# Nanobody design against an Actinomycetes NAD-dependent epimerase/dehydratase family protein

Target sequence: MMDVLVIGGSRYFGKHVIEQLLAAGVRVTVVNRGSAAAPAGTTHLVADRDDEAALRAALGSRTFDAVLDQVCYTPRQADIAARVFDGRTGR

Starting nanobody, numbered sequentially along the chain: DVQLVESGGGLVQPGGSLRLSCAYSGSISNIVTMDWYRQAPGKERELVAGIFAFRGAPADSTNYADSVKGRFTISRDSAKNTVYLQMNSLKPEDTAVYYCNALLLSRVGGSNYWGQGTQVTVSS

Predicted structure:
């Protein structure tokens, strides 16, 4: 079973993407700011993706096969993601 | 690492039609979605239509913003690595730069890839 971390995805097309991944047999953990509930069947973590310390704290020791970052728009956000996900993805 | 190239934009009268194309290449096996966004002057970029194209799924699935539902159709030709946006019954408020977006599974951040955009202008 593939294990994927999704960043964002609580609204509109993003929620649908998560539901389709679940239907395809993917195990999904969702990180968002907590303004909306994560889809049923997911593990939901609340953190600001722009706050590196909060993101690390929410993730704990969890690891994943891959990341789906629906809200990475800036170089700063990409730098945070690279630092946080290093050692947490892949096998 | 995907490259996206949009084409098909232009000037059209209200009520007219255009078809946008987004050719994609590179490491395409990890694509989860292909979306069209648009950005009008002074406004934020907004999602217009999307297609779920994950390899683990039995079929593609599409979604649309309420403002374009019934007028726009997204489709994919996987043999040509191209996504289309058929835009019918165009209105002045559809005027924007349209961007193709690919969302990929990745091992490190940076799951989104963007094209350069194509201008659509709906005007008399």

All structures and binding changes here are computational predictions, not experimental observations.

## The CDR loops

Round 1 makes the CDR3 swaps L104F and S106R, which together are predicted to be tolerated but bring no clear gain, so the starting nanobody remains the working design. Like the leucine before it, Phe104 only grazes the target's Val67 and Leu68. Arg106 keeps serine's hydrogen bond to the target's Val67, a link between backbones that needs no particular side chain.

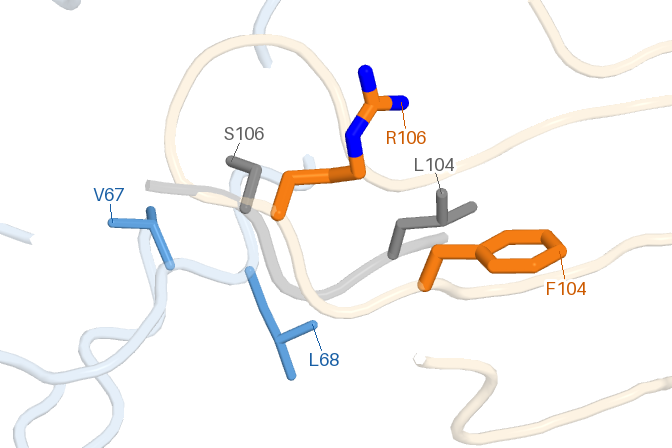
L104F and S106R beside the target's Val67 and Leu68, with old side chains gray, new ones orange and target residues blue. These views use one predicted model apiece and draw its polar contacts as dashes; only those that persist from model to model count as bonds in the text.

In round 2, G50N and G56S in CDR2 leave predicted binding about the same and are not kept. Asn50 reaches the target's Phe13, where glycine made no lasting contact. Meanwhile, binder positions 56 and 54 both lose touch with the target's Ala24, so gain and loss may cancel.

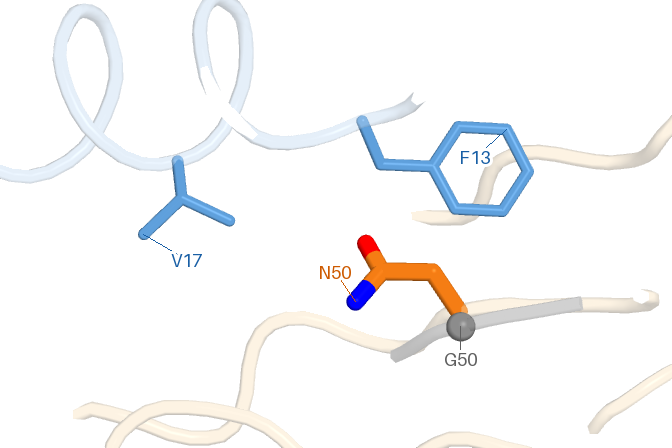
G50N with the target's Phe13 and Val17.

Round 3 tries V32L in CDR1, and the variant is expected to be a much weaker binder. Val32 rests against the target's Leu68, but with leucine no reliable complex emerges. Both side chains are hydrophobic, which suggests that the longer, differently branched one fits poorly.

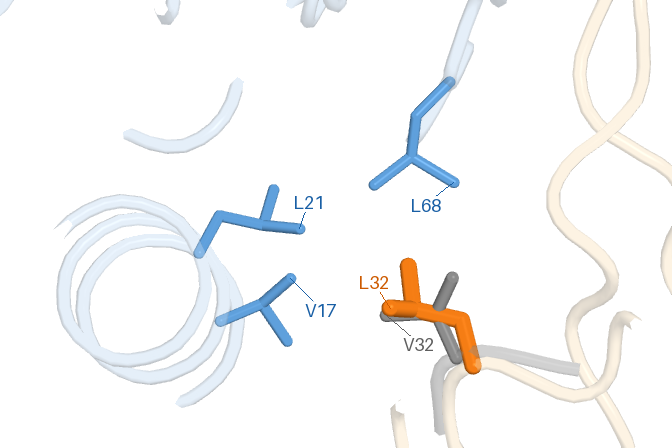
V32L with the target's Val17, Leu21 and Leu68.

## CDR3 and the target's strands

With L103K and L105F in CDR3, the round 4 variant is predicted to bind more tightly and becomes the working design. Phe105 keeps leucine's contacts with the target's Met2, Val4, Ala66 and Leu68 and adds Leu21, plausibly filling this hydrophobic patch more completely. Position 103 moves from the target's Leu68 to Gln70, a polar neighbor suited to lysine. The binder's Asn112 also gains a hydrogen bond to the target's Cys72 backbone, while its Asn63 loses one to His16. Neither swap can be credited alone.

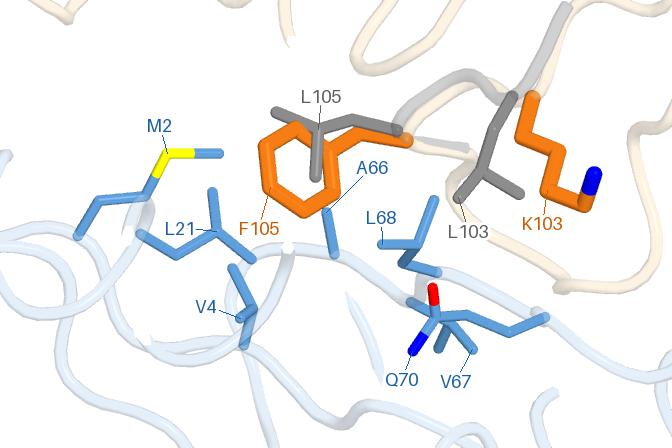
L103K and L105F among the target's Met2, Val4, Leu21, Ala66, Leu68 and Gln70.

Round 5 makes F105V, which is predicted to be damaging and is dropped. Valine still touches the target's Met2 and Val4 but gives up Leu21, Ala66 and Leu68. It is probably too short to span the patch.

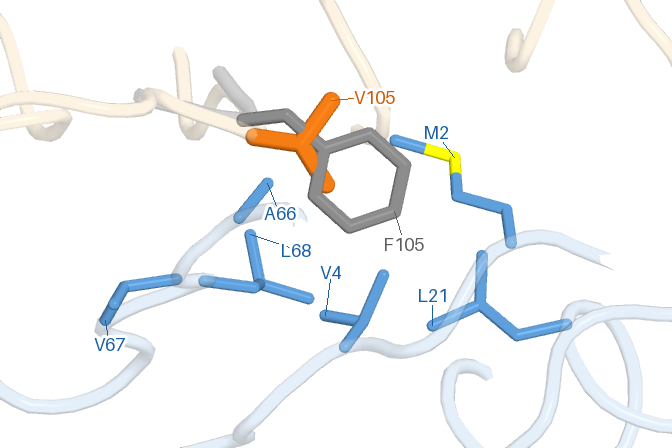
F105V with the target's Met2, Val4, Leu21, Ala66 and Leu68.

The swap in round 6 is S106Y, and the variant is predicted to bind more weakly. Tyr106 retains the backbone bond to the target's Val67 and adds side-chain contact with Val67 and Phe85. However, the binder's Phe105 loses the target's Leu21, and its Arg107 loses a hydrogen bond to Thr89. Since arginine is tolerated at 106, the rigid ring may unsettle the loop through shape more than size.

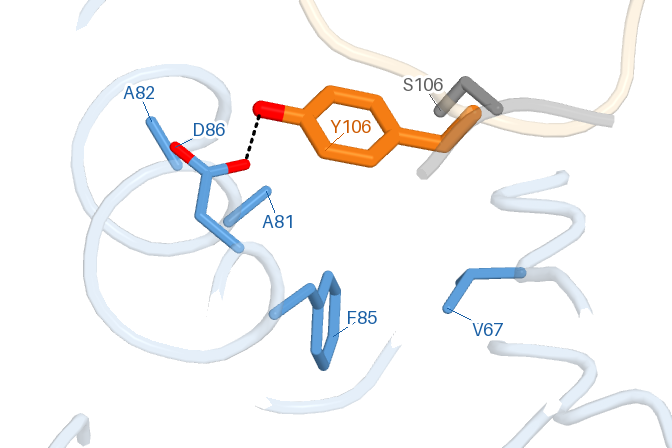
S106Y near the target's Val67, Ala82 and Phe85.

Round 7 pairs K103L with F105Y, a combination predicted to be very damaging. Leu103 regains the target's Leu68 and still touches Gln70, while Tyr105 holds only Met2 and Ala66 of the hydrophobic patch. Leucine is the starting residue at 103, so suspicion falls on tyrosine's hydroxyl, which would be costly to bury among nonpolar side chains.

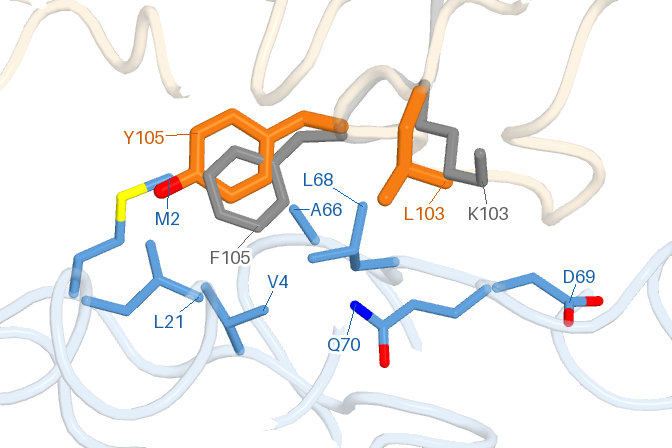
K103L and F105Y with the target's Met2, Val4, Leu21, Ala66, Leu68 and Gln70.

## Helix contacts and the CDR3 loop

For round 8, T33I in CDR1 joins K103R in CDR3, and the result is expected to be a far weaker binder. In the working design, Thr33 lies against the target's helical Val17 and Lys103 against Gln70. The variant has no dependable placement. Both replacements are bulkier, so crowding at either site is possible.

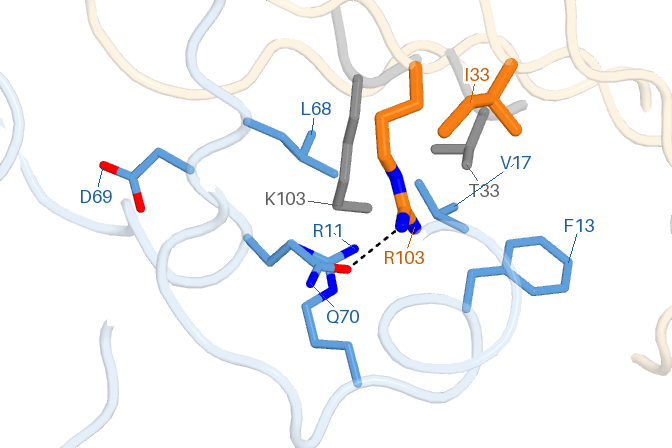
T33I and K103R near the target's Phe13, Val17, Leu68 and Gln70.

Round 9 combines F52T in CDR2 with S106D in CDR3 and is predicted to bind much more weakly. Phe52 covers Val17, Gln20 and Leu21 on the target's helix, a surface too broad for threonine. Asp106 would put a charge beside the backbone bond to the target's Val67. Either could hurt, and the modelled complex is too uncertain to show which.

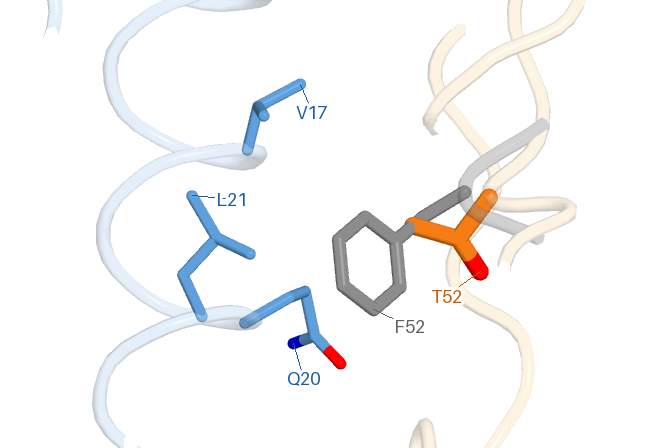
F52T by the target's Val17, Gln20 and Leu21, with the variant laid onto the earlier design's pose.

In round 10, F52T comes with the CDR3 swap G109W, and the pair is predicted to be severely damaging. Thr52 retains only the target's Val17, and the binder's Phe54 loses Val26. Trp109 presses against the target's Asp69, Ala81 and Phe85, where glycine hardly made contact. The new packing may fail to offset the loss on the helix, or may itself strain the loop.

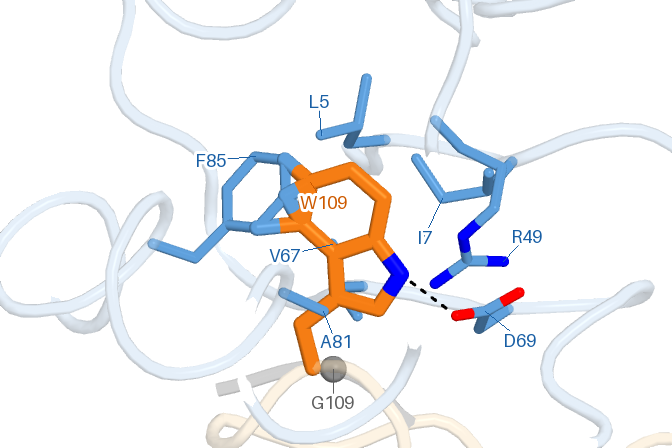
G109W with the target's Val67, Asp69, Ala81 and Phe85.

Round 11 introduces F54N in CDR2 and G110A in CDR3, giving what is expected to be a much weaker binder. Phe54 sits on the target's Leu21, Ala24 and Val26, a nonpolar surface ill suited to a small amide, whereas Gly110 only brushes the target. Losing the ring is a plausible cause, though there is no trustworthy complex to inspect.

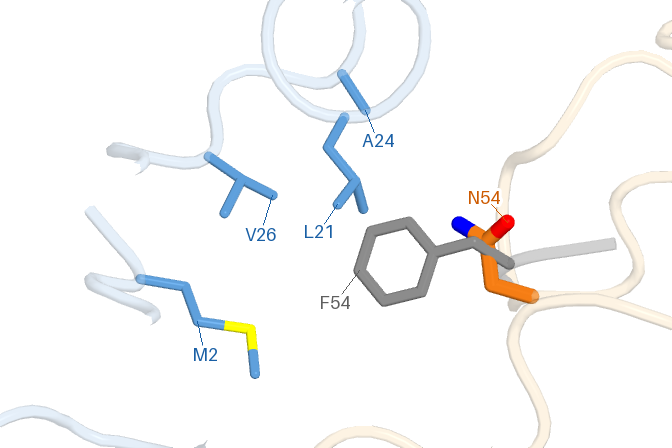
F54N by the target's Leu21, Ala24 and Val26, with the variant laid onto the earlier design's pose.

F52Y and S106D make up round 12, and the variant is predicted to bind far more weakly. It finds no convincing position on the target. Tyrosine preserves the ring that meets the target's Val17, Gln20 and Leu21, but its hydroxyl may not fit. Asp106, shared with round 9, could equally be responsible.

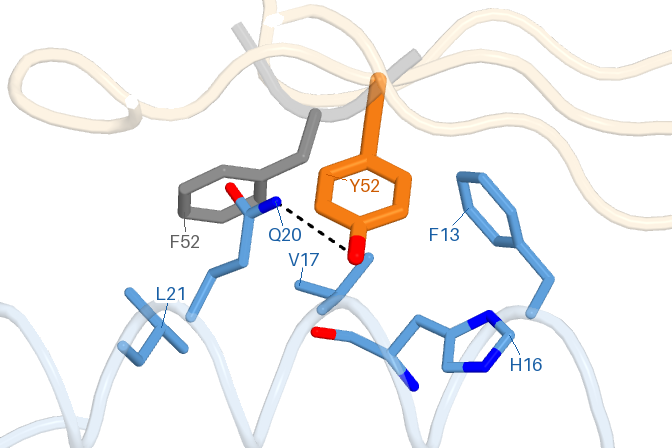
F52Y with the target's Val17, Gln20 and Leu21.

Round 13 tests F54A with K103R, which together are predicted to be highly damaging. Alanine removes the ring from the target's Leu21, Ala24 and Val26, while arginine brings a broader charged group toward Gln70. The binding mode is unresolved, and because both positions also change in other unfavorable pairs, the blame cannot be divided.

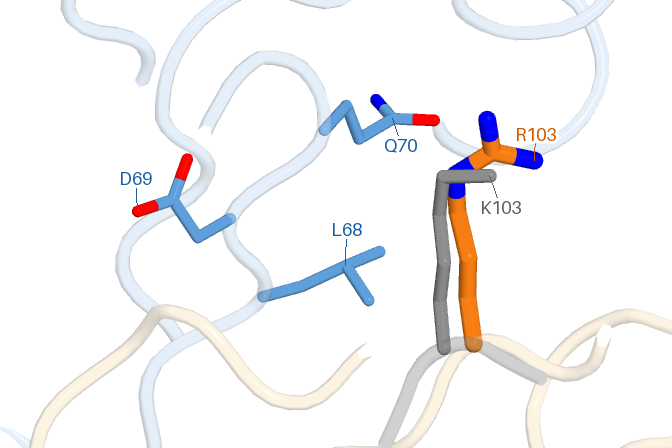
K103R beside the target's Leu68, Asp69 and Gln70.

In round 14, the CDR3 swaps R107M and G110F yield a variant expected to be a far weaker binder. Arg107 leans on the target's Thr89 and forms a backbone hydrogen bond there, which methionine could in principle keep. A ring replacing Gly110 might crowd the target near Asp69 and Cys72, but no credible complex is available to check this.

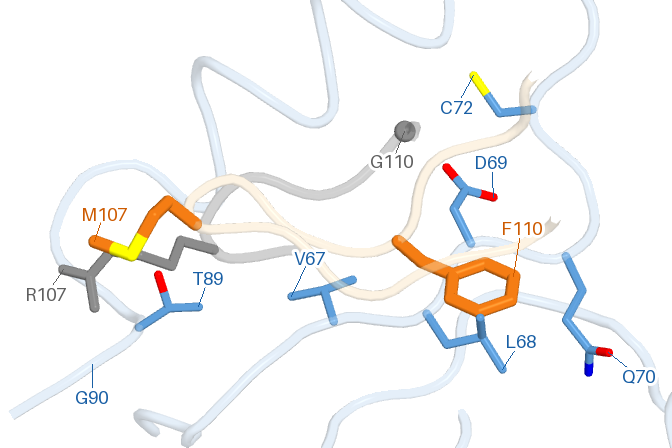
R107M and G110F near the target's Asp69, Cys72 and Thr89, with the variant laid onto the earlier design's pose.

Round 15 brings V32L together with F52P and is predicted to bind much more weakly, again without a reliable complex. V32L, facing the target's Leu68, is already unfavorable alone in the starting nanobody. Proline also removes the ring from the target's Val17, Gln20 and Leu21 and may distort CDR2.

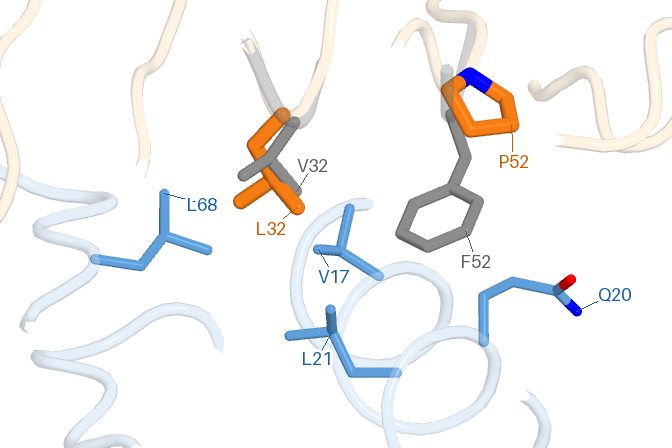
V32L and F52P by the target's Val17, Gln20, Leu21 and Leu68, with the variant laid onto the earlier design's pose.

## CDR3 backbone contacts

Round 16 makes F105L and G110P, which are predicted to be tolerated, leaving the working design as it is. Leu105 keeps only the target's Met2 and Val4, and Pro110 makes no lasting contact. The binder's Ser111, though, gains a hydrogen bond to the target's Val67 backbone and packs against Asp69. This may explain why losing contacts at 105 costs less than in round 5. It also suggests that glycine is not essential at 110.

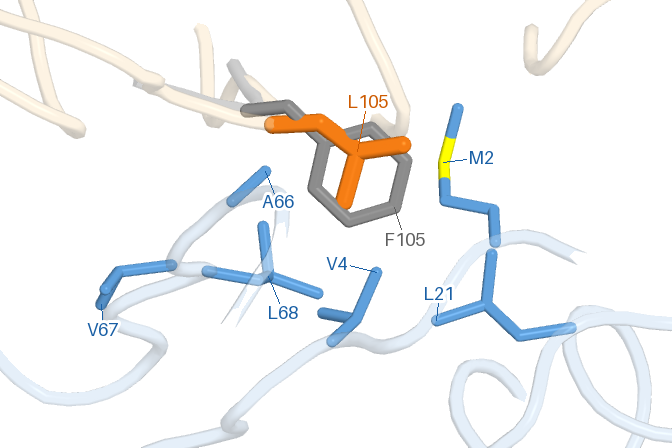
F105L with the target's Met2, Val4, Leu21, Ala66 and Leu68.

Round 17 applies S106G and V108N, a pair predicted to be advantageous, and both enter the working design. Gly106 preserves the backbone bond to the target's Val67. Where Val108 only skimmed the target, Asn108 settles against helical Ala82 and forms a backbone-to-backbone hydrogen bond with it, although the binder's Asn112 loses its bond to Cys72. Glycine and asparagine both adopt unusual backbone angles readily, so they may jointly help the loop turn toward the helix.

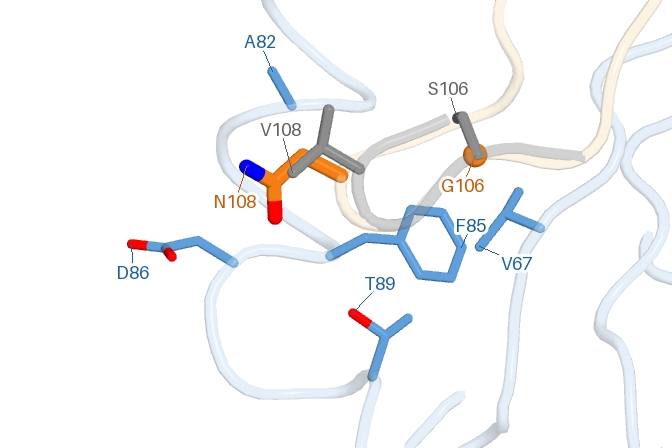
S106G and V108N with the target's Val67, Ala82, Phe85 and Thr89.

With G106M and G109I, round 18 is expected to produce a much weaker binder. Met106 still bonds to the target's Val67 backbone, and Ile109 now touches Ala82. But the binder's Asn108 loses both its packing and its bond with Ala82, and framework Ser61 loses its bond to the target's His16. Replacing both glycines may deny the loop the shape it takes in round 17.

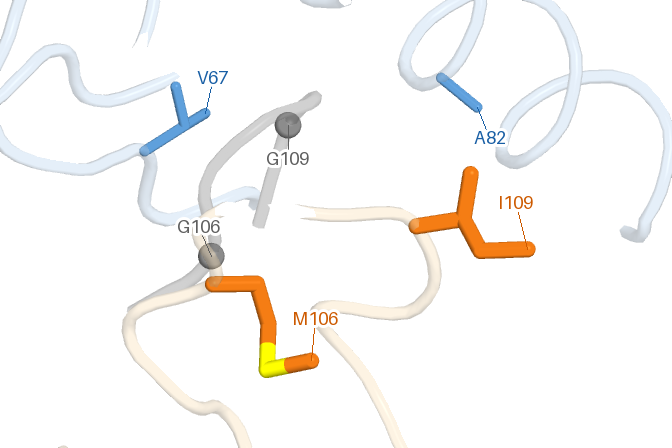
G106M and G109I by the target's Val67 and Ala82, with the old binder laid onto the new pose.

## CDR2 and the helix end

Round 19 makes the swap F54Y, which is predicted to bind more tightly and is kept. Tyr54 covers the same target residues as phenylalanine, namely Leu21, Ala24 and Val26, and the binder's Ser61 gains packing against Gln20. The hydroxyl shows no hydrogen bond to the target, so the contacts do not fully explain the gain.

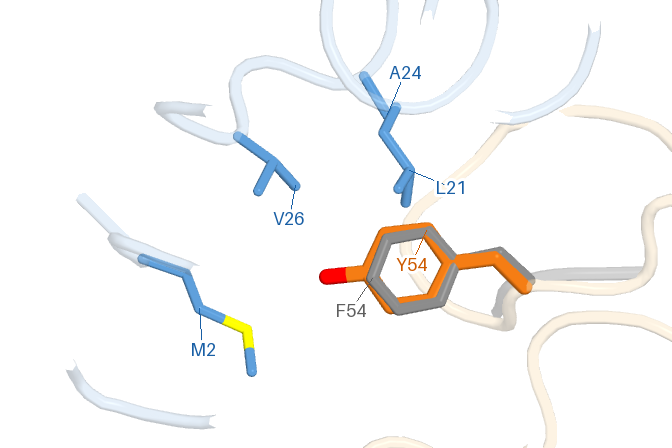
F54Y with the target's Met2, Leu21, Ala24 and Val26.

## The resulting interface

The best design carries F54Y, L103K, L105F, S106G and V108N. It is predicted to bind much more tightly than the starting nanobody, with a confidently modelled interface.

Its sequence: DVQLVESGGGLVQPGGSLRLSCAYSGSISNIVTMDWYRQAPGKERELVAGIFAYRGAPADSTNYADSVKGRFTISRDSAKNTVYLQMNSLKPEDTAVYYCNAKLFGRNGGSNYWGQGTQVTVSS

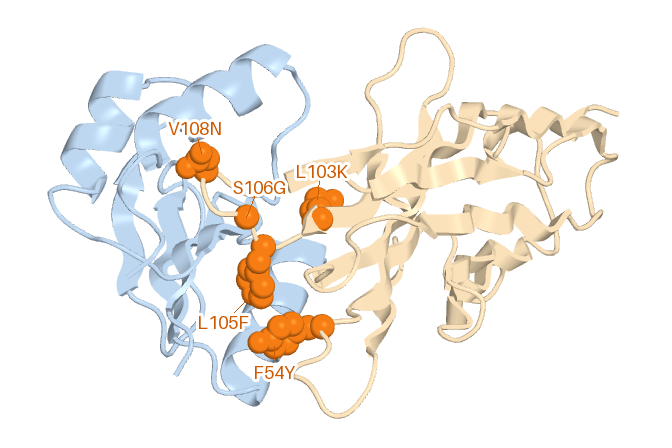
The whole final complex, with the target pale blue, the binder pale orange and side chains that differ from the start as orange spheres.

The predictions favor aromatic rings across the target's hydrophobic face, with the binder's Phe52 on Val17, Gln20 and Leu21, its Tyr54 on Leu21, Ala24 and Val26, and its Phe105 on Met2, Val4, Leu21, Ala66 and Leu68. Compact Val32 and Thr33 fit beside them, against the target's Leu68 and Val17, while framework Leu47, Ser61 and Asn63 cover the target's Phe13, His16 and Gln20.

In CDR3, they favor Lys103 beside the target's Gln70 and a loop shaped for backbone hydrogen bonds. The binder's Gly106, Arg107, Asn108 and Asn112 bond to the target's Val67, Thr89, Ala82 and Asp69, respectively.

The clearest swaps to avoid are V32L, F105V and S106Y, each predicted to weaken binding on its own. Evidence from pairs is less certain, but argues against replacing Phe52, removing the ring at 54, or placing arginine at 103, tyrosine at 105, aspartate at 106 or a bulky residue at 109. Extra contact is a poor trade in these predictions when established packing or backbone bonds are lost with it.